# Reshaping a minibinder against a MarR family regulator

A methionine, presented by a target helix and surrounded by binder side chains, marked the middle of this binding site. The target was a putative MarR family transcriptional regulator from Mycobacteriales, and the binder was a helical miniprotein of 78 residues. All structures and outcomes here were computed predictions, and none was measured in a laboratory.

Target sequence: MSEWLDERSMQAWLAYVQMRMKVEGEIAFGLERDGLSGADYEVLASLSAQSDGSMRAKDLARAMNWHKARLSRQLARMDKRGLLTRAQAPDDARGIVVTLSTRGRSTLDGAAPKHAALIRRIFAEQLTEPEAAALISLSAKVIAAVDNEHQID

Starting binder: DDEELEKENREIIEEWDKQLKEAAKFKGSFDAQELSFYNEAEKAGKELKKDVNSERLRIEYKTYLELLIFKMAWRASQ

Here is the predicted structure of the unmutated complex.
């Protein structure tokens, strides 16, 4: 690869990065009103998706694509705030099970509808049908290219 | 804990301030887009120092700096 991006590709990249920044920032700003960081919300939402509100810490780290040490620190902070609990796994003395607490579920339930409404306003309502279709197609191609860089066979 | 997180946030802001100061040395040659990225980064950085734990402002400061530096490198390669 001997060339930089051409101008059109460069402007498309800058537009993508700016859109990601603005959407992520607005989400973070909205969640702050519910006392949550983006990371807090992602953990709570992942646990809530489980039928029993519980998930192995290793599976949660994998789902979030986080290093285990980073997740451990995040979970400790959330445990201290009463949003979740951590316990030894029943089938593995070294495993940790993370469980959504009553406070964590209540906090998520208060935040989730507002979070969805925000995404609808700033993202979904801004798309025409052709734009949504193009975004879905484009996203799939880029994700496949990323996956191919890791040579997953 | 909250104290450790705030310390990390302050350290990151100091690093971004250094990057902004280095980029500022080329301000006289910025095009309109680069100047816009610089001004937005500067604005976000000033506001972030008033609210160190703001996730939105950290995202904005970091990202406008990255956009500025990337655009400068791209234009230099043209």
């Amino acid at each position: 690869m001997s060339e930089w991006l051409d101008e059109r590709s460069m402007q498309a990249w800058l537009a993508y990065v700016q859109m990601r920044m603005k959407v992520e920032g607005e989400i973070a700003f909205g969640l702050e009103r519910d006392g949550l960081s983006g990371a807090d919300y992602e953990v709570l939402a992942s646990l809530s998706a489980q039928s029993d509100g519980s998930m192995r810490a290793k599976d949660l780290a994998r789902a979030m694509n986080w290093h285990k040490a980073r997740l451990s620190r995040q979970l400790a902070r959330m445990d201290k705030r009463g949003l979740l609990t951590r316990a030894q796994a029943p089938d593995d003395a070294r495993g940790i099970v993370v469980t959504l607490s009553t406070r964590g579920r209540s906090t998520l339930d208060g935040a989730a509808p507002k979070h969805a409404a925000l995404i609808r306003r700033i993202f979904a309502e801004q798309l025409t049908e052709p734009e949504a279709a193009a975004l879905i197609s484009l996203s799939a191609k880029v994700i496949a290219a990323v996956d191919n860089e890791h040579q997953i066979d | 804990d909250d104290e450790e997180l705030e310390k990390e946030n302050r350290e990151i802001i100091e690093e971004w301030d250094k990057q902004l100061k280095e980029a500022a040395k080329f301000k006289g040659s910025f095009d309109a887009q680069e100047l816009s990225f610089y001004n937005e980064a500067e604005k976000a950085g000033k506001e972030l120092k008033k609210d160190v734990n703001s996730e939105r402002l950290r995202i904005e400061y970091k990202t406008y700096l990255e956009l500025l530096i990337f655009k400068m490198a791209w234009r230099a390669s043209q």

The binder's third helix supplied most of the starting interface, running from target Phe29, past the central Met21, to Trp4 in a target loop. Each trial applied one or more substitutions to the parent sequence, meaning the best design so far, and was judged against it.

## Trial 1: E47L

Binder Glu47, in the second helix, had no stable contact with the target. Replacing it with leucine was predicted to be harmless but brought no gain, so the parent sequence stayed. Leu47 did not engage the target either, which probably explained the indifference.

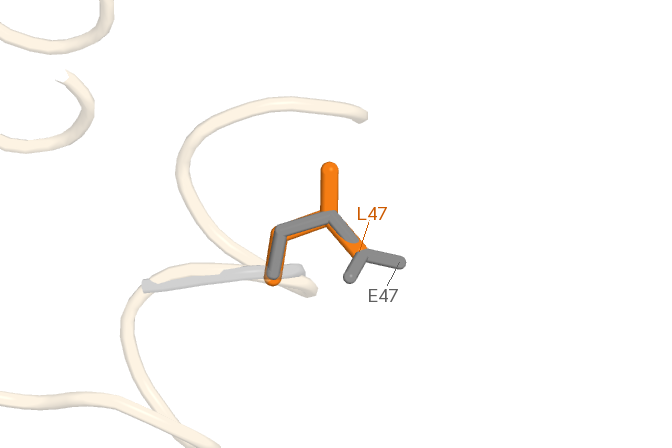
E47L, with the old side chain in gray and the new in orange; target residues, blue in close-ups, were too distant to draw. Only one of the repeated predictions is pictured each time, with dashes for its possible hydrogen bonds; the text follows the consensus of the predictions, so the two can differ.

## Trial 2: T63V/W74K

In the binder's third helix, Thr63 rested on target Met21, while Trp74 lay against target Trp4, Glu7 and Met10 and hydrogen-bonded to the backbone of target Leu5. The double substitution gave a poorer predicted binder.

Val63 still met Met21. Lys74 kept Trp4 and Met10 but lost Glu7 and the hydrogen bond, and binder Lys71 shifted from target Met10 to Leu14. Losing the indole ring was a plausible cause, though the substitutions were not separated.

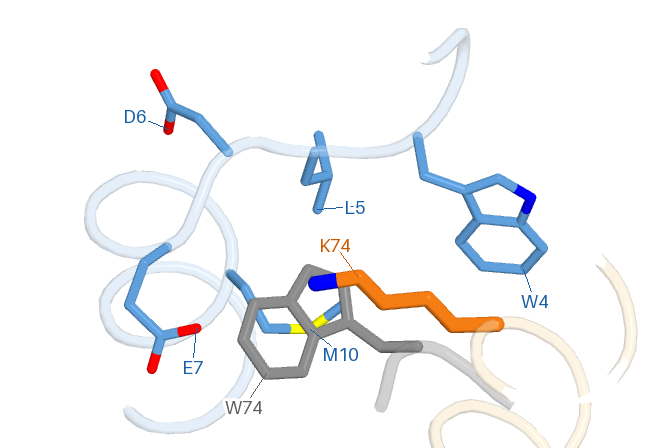
W74K beside target Trp4, Leu5, Glu7 and Met10.

## Trial 3: S54N

Binder Ser54 sat in the loop before the third helix, without a lasting target contact. Asparagine came out ahead in the prediction and was carried forward.

Asn54 found no partner itself, but contacts appeared elsewhere: binder Leu5 leaned on target Arg77, and binder Glu8 and Arg56 formed salt bridges with target Arg73 and Glu26, respectively. The altered loop may have adjusted how the helices met the target.

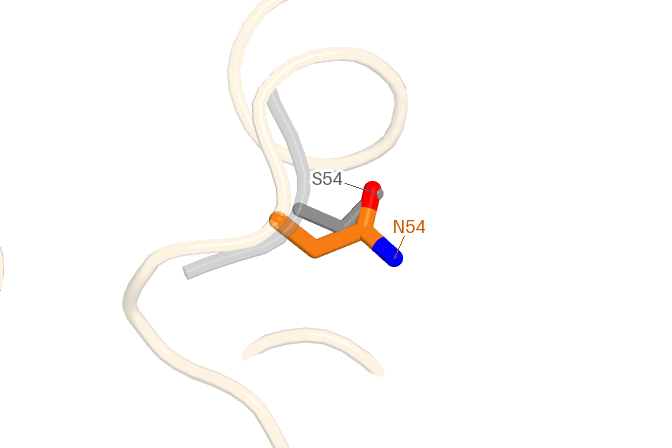
S54N, with no target residue near enough to draw.

## Trial 4: I12K

Ile12, in the binder's first helix, made no persistent contact with the target. With lysine there, the design was expected to be a stronger binder and became the parent sequence. Lys12 also stayed clear of the target, so the contacts did not explain the gain.

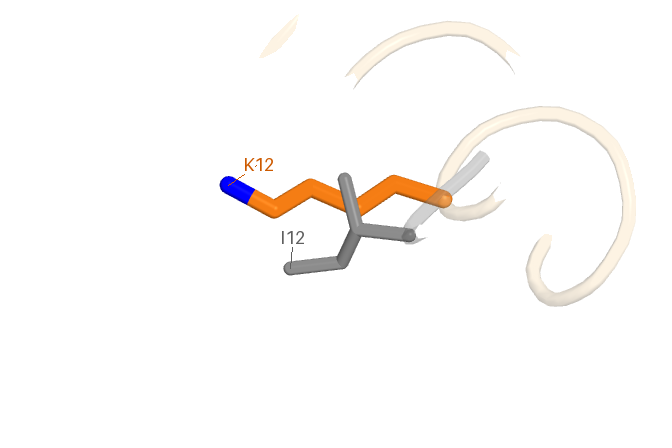
I12K, with no target residue in drawing range.

## Trial 5: R56L/E60K

Early in the third helix, binder Arg56 lay across target Gly25 and Phe29 and paired with Glu26, while binder Glu60 touched target Met21. Together, the substitutions were predicted to be very harmful.

Leu56 preserved the packing but could not form the salt bridge, and Lys60 only grazed Met21. Either loss could have mattered, as could the new positive charge near target Lys22.

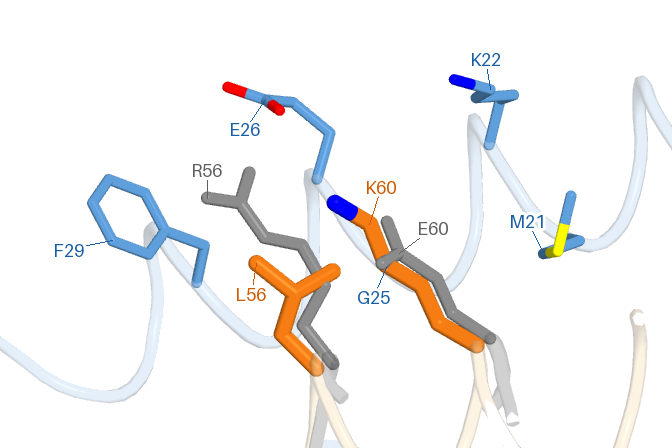
R56L/E60K with target Met21, Lys22, Gly25, Glu26 and Phe29.

## Trial 6: E55N

At the start of the third helix, binder Glu55 touched target Ala28 and hydrogen-bonded to the backbone of Gly38. The asparagine variant came out far behind in the prediction.

Asn55 traded those contacts for hydrogen bonds to target Glu32, and binder Glu8 lost its bridge to target Arg73. The shorter, neutral side chain probably could not replace glutamate's grip on the target backbone.

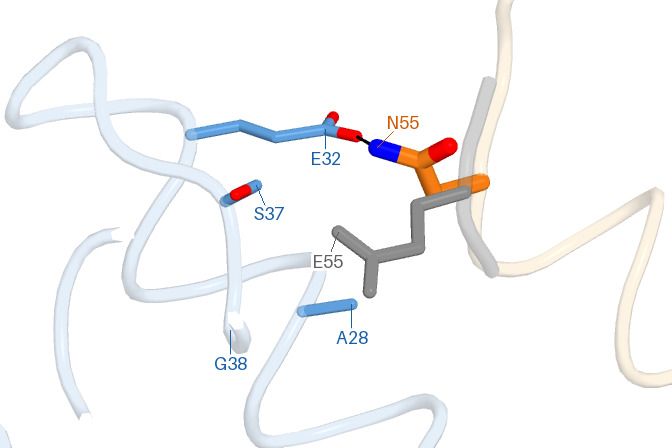
E55N among target Ala28, Glu32, Ser37 and Gly38.

## Trial 7: W74R

Binder Trp74 nestled among target Trp4, Leu5, Glu7 and Met10, hydrogen-bonded to the Leu5 backbone. A design with arginine in its place was expected to be a weaker binder.

Arg74 kept the hydrogen bond, still touched Trp4 and Met10, and formed a salt bridge with Glu7. However, it no longer packed against Leu5, and among other shifts, binder Phe37 and Phe70 left target Leu14. An added charge pair apparently could not make up for a broad aromatic surface.

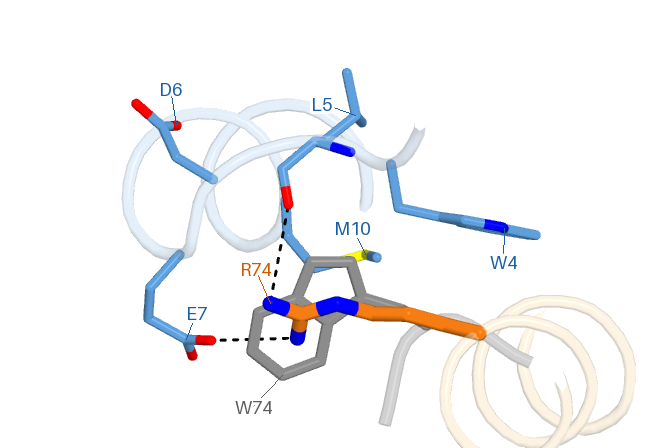
W74R near target Trp4, Leu5, Glu7 and Met10.

## Trial 8: E55P

Proline replaced binder Glu55, the partner of target Ala28 and the Gly38 backbone. The result was a much poorer predicted binder. Pro55 sat against target Ala28 and Glu32, but its side chain had no way to hydrogen-bond. Proline is often tolerated at the start of a helix, so the missing bond seemed a likelier cause than helix damage.

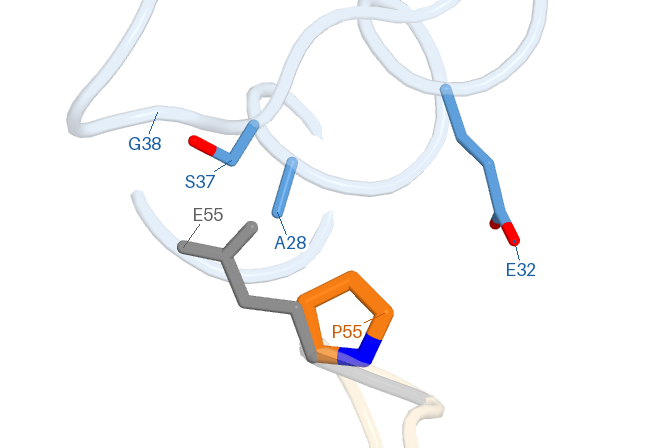
E55P with target Ala28, Glu32, Ser37 and Gly38.

## Trial 9: I59A

Binder Ile59 pressed against target Met21 and Glu24 from the third helix. Trimming it to alanine was predicted to be very harmful. Ala59 scarcely reached Met21, binder Phe37 lost target Gln18, and binder Lys71 picked up target Leu14. A lone methyl group probably left a gap in the middle of the interface.

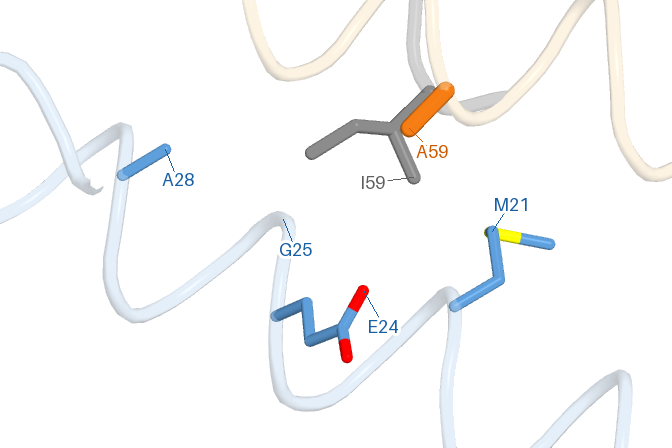
I59A facing target Met21, Glu24, Gly25 and Ala28.

## Trial 10: Y64K

Binder Tyr64, midway along the third helix, also flanked target Met21. Lysine came out behind in the prediction. Lys64 still touched Met21 and added a hydrogen bond to target Gln18, suggesting that a flexible chain was a poor substitute for the ring. Aromatic rings often interact favorably with methionine's sulfur.

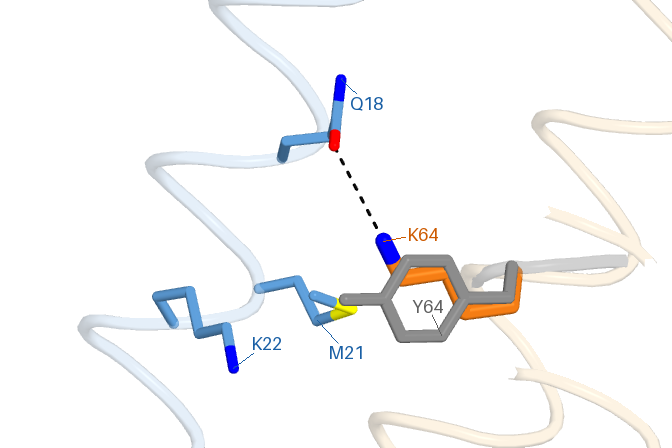
Y64K beside target Gln18, Met21 and Lys22.

## Trial 11: K71L/S77N

Toward the end of the third helix, binder Lys71 touched target Met10, and binder Ser77 touched target Trp4. The pair of substitutions made a better predicted binder, and both entered the parent sequence.

Leu71 and Asn77 kept the same partners, while binder Phe70 gained target Met10 and gave up Leu14. Leucine may have suited the nonpolar methionine better than lysine did, but neither substitution could be credited alone.

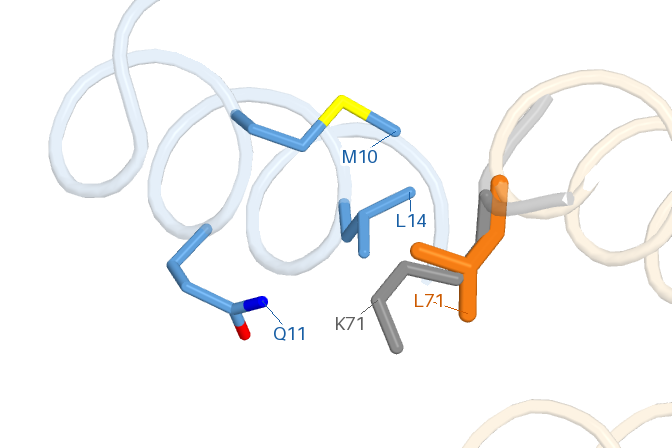
K71L with target Met10, Gln11 and Leu14.

## Trial 12: E8L/N77R

Binder Glu8 reached from the first helix to form a salt bridge with target Arg73, and binder Asn77 rested on target Trp4. With both changed, the design was expected to be a much weaker binder.

Arg77 stayed on Trp4, but Leu8 had no stable partner. Binder Leu5 also lost target Arg77, binder Leu71 lost target Met10, and binder Trp74 stopped packing against target Leu5. Contacts thinned near both substitutions, so either may have contributed.

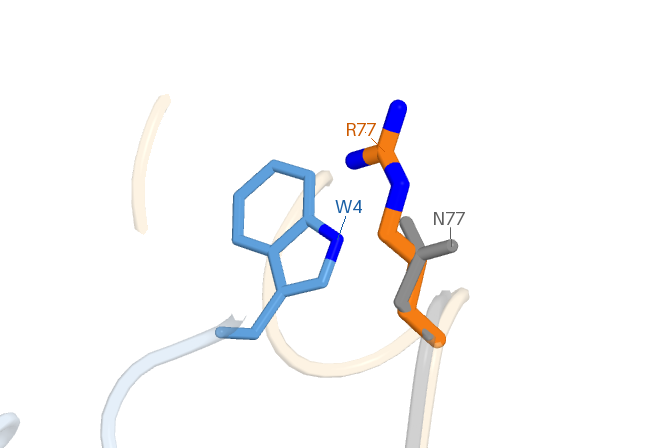
N77R next to target Trp4.

## Trial 13: E8Y

Binder Glu8, paired with target Arg73, was now changed alone, to tyrosine. This variant fell far behind in the prediction. Tyr8 made no lasting contact, and nothing else shifted. That pointed to the negative charge as the valuable feature, consistent with the earlier leucine variant.

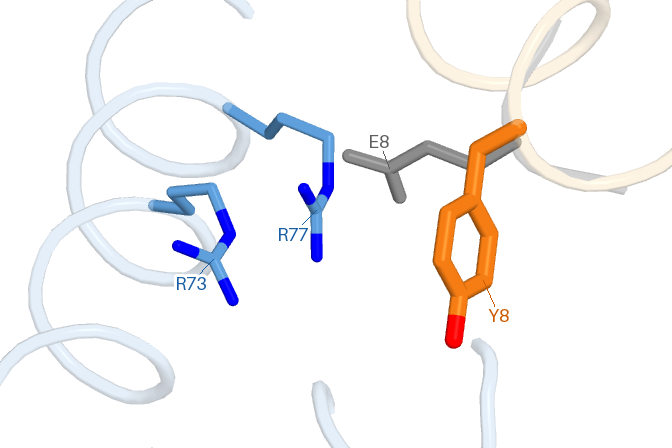
E8Y near target Arg73 and Arg77.

## Trial 14: I59L

Binder Ile59, lying against target Met21 and Glu24, was exchanged for its isomer leucine. The substitution was predicted to be harmful. Leu59 kept both partners, although binder Trp74 lost its packing against target Leu5. Alongside the larger setback with alanine, this suggested that both bulk and branching pattern mattered here.

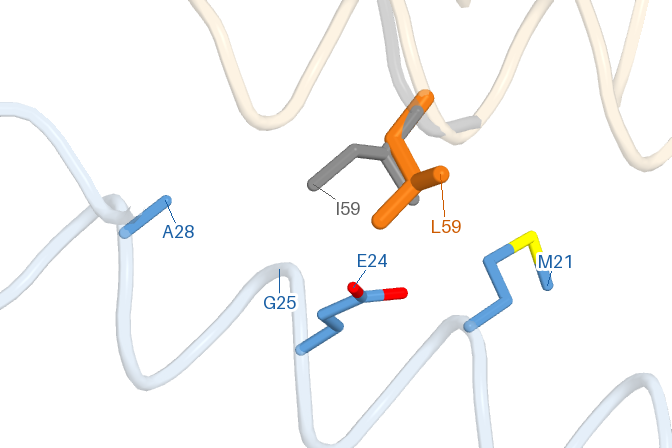
I59L opposite target Met21, Glu24, Gly25 and Ala28.

## Trial 15: E55T

In this parent sequence, binder Glu55 touched target Ala28 and Ser37 and still bonded to the Gly38 backbone. Threonine produced a much poorer predicted binder.

Thr55 kept Ala28 but, like asparagine, hydrogen-bonded to target Glu32 instead. The binder's first helix lost target Arg73 and Arg77, and binder Trp74 stopped packing against target Leu5. Asparagine, proline and threonine had all forfeited the Gly38 bond, making it the likeliest common cause.

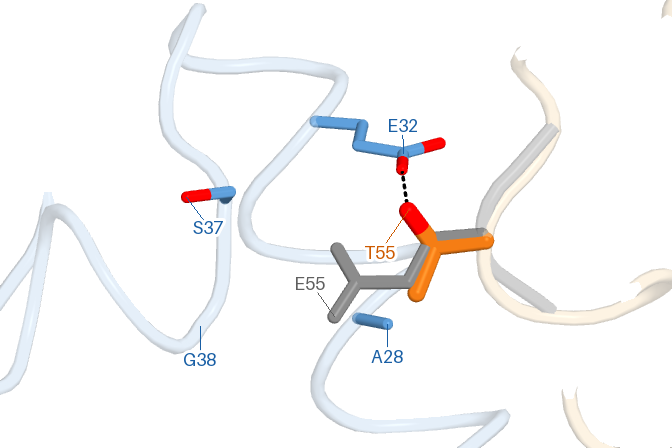
E55T alongside target Ala28, Glu32, Ser37 and Gly38.

## Trial 16: Y64M

Methionine took the place of binder Tyr64, a neighbor of target Met21. The design was expected to be a weaker binder. Met64 maintained the contact, so no lost partner explained the result. Because neither lysine nor a nonpolar chain had matched tyrosine, its flat, rigid ring was probably what counted.

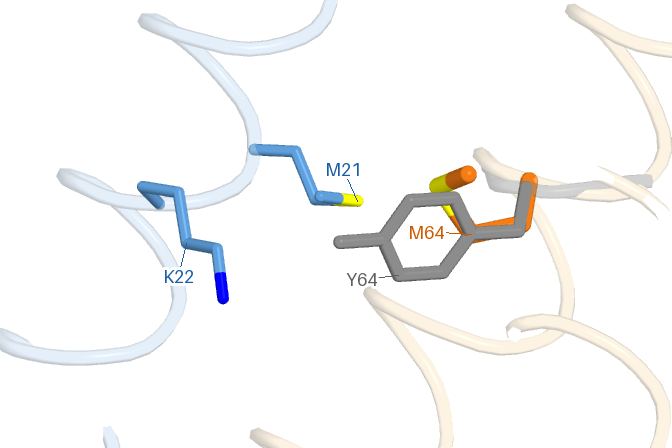
Y64M with target Met21 and Lys22.

## Trial 17: W74F

Binder Trp74, which contacted target Trp4, Leu5, Glu7 and Met10, became phenylalanine. The smaller ring came out behind in the prediction. Phe74 retained most of the packing but lost Glu7 and, lacking an indole NH, the hydrogen bond to Leu5. Arginine had offered the bond without a ring and phenylalanine a ring without the bond, so the site appeared to favor both together.

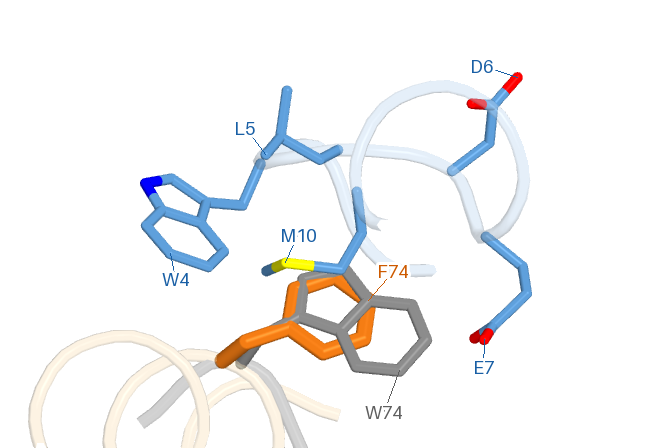
W74F among target Trp4, Leu5, Glu7 and Met10.

## Trial 18: E60R

Binder Glu60 touched target Met21 and, in this parent sequence, formed a salt bridge with target Lys22. Reversing its charge was predicted to be harmful. Arg60 lost both contacts and placed a positive charge near Lys22, while binder Gln33 lost its hydrogen bond to target Gln11. Repulsion replacing attraction was a likely reason, compatible with the earlier E60K-containing variant.

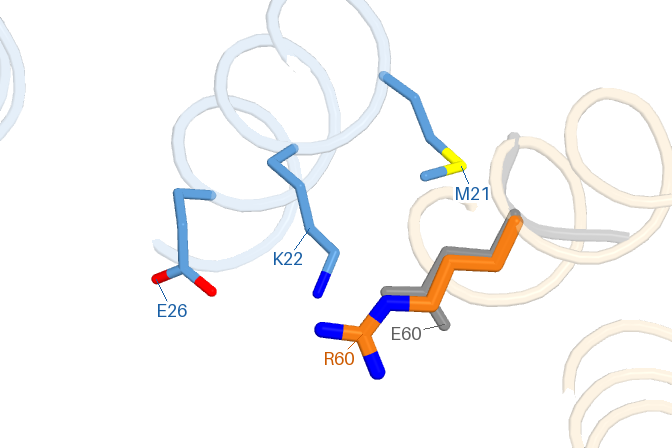
E60R near target Met21, Lys22 and Glu26.

## Trial 19: A73I/W74L

Binder Ala73 sat against target Trp4, while binder Trp74 spanned target Trp4, Leu5, Glu7 and Met10. Changing both gave a much poorer predicted binder.

Ile73 had no stable contact, and Leu74 reached only Met10. Binder Phe70 left target Leu5 and Met10, joining binder Leu71 on target Leu14, and binder Gln33 lost its bond to target Gln11. The helix end seemed to have released the target loop, though the blame could not be divided between the substitutions.

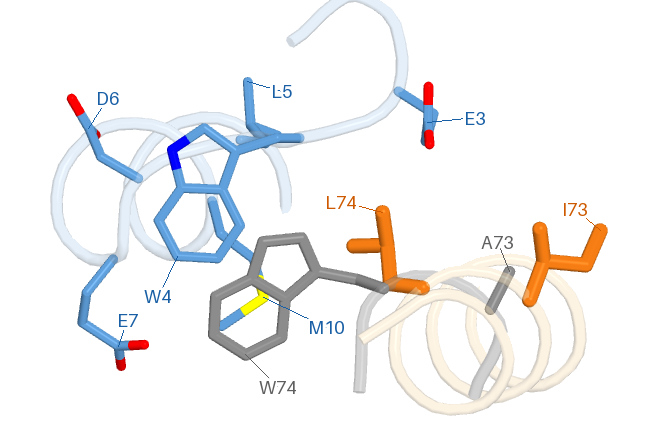
A73I/W74L with target Trp4, Leu5, Glu7 and Met10.

## The resulting design: I12K/S54N/K71L/S77N

Best sequence overall: DDEELEKENREKIEEWDKQLKEAAKFKGSFDAQELSFYNEAEKAGKELKKDVNNERLRIEYKTYLELLIFLMAWRANQ

This design was expected to be a much stronger binder than the starting one, and its interface was predicted with confidence. Neither Lys12 nor Asn54 steadily touched the target, a reminder that useful substitutions can lie outside the contact surface.

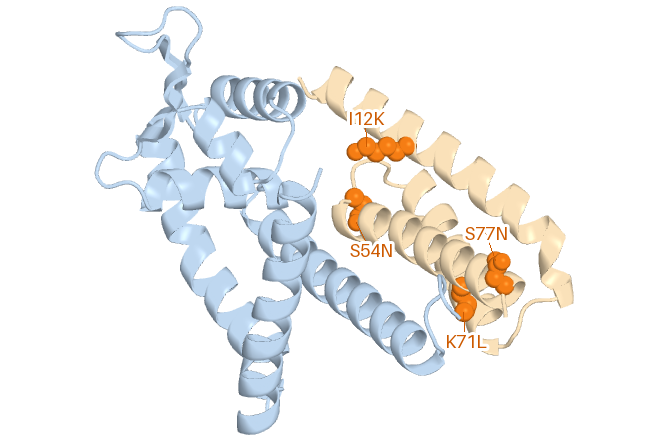
The final complex, with the target in pale blue, the binder in pale orange and the side chains of I12K/S54N/K71L/S77N as orange spheres.

## What this target wants from a binder

The predictions favored a long helix with closely fitted nonpolar side chains. Binder Ile59 and aromatic Tyr64 suited target Met21, and binder Trp74 gave the target's Trp4 loop both a broad ring and a hydrogen bond. Between them, binder Leu67 and Phe70 covered the target helix but were never varied, while Leu71 and Asn77 were favored as a pair.

Around that core, the predictions preferred glutamate at binder position 55 for the target's Gly38 backbone, at position 8 for target Arg73, and at position 60 for target Lys22. Binder Arg56 complemented target Glu26, although it was never changed alone.

The changes to avoid, by these predictions, were removing or reversing those negative charges, shrinking or reshaping binder Ile59, and replacing binder Tyr64 or Trp74, even in exchange for a new hydrogen bond or salt bridge.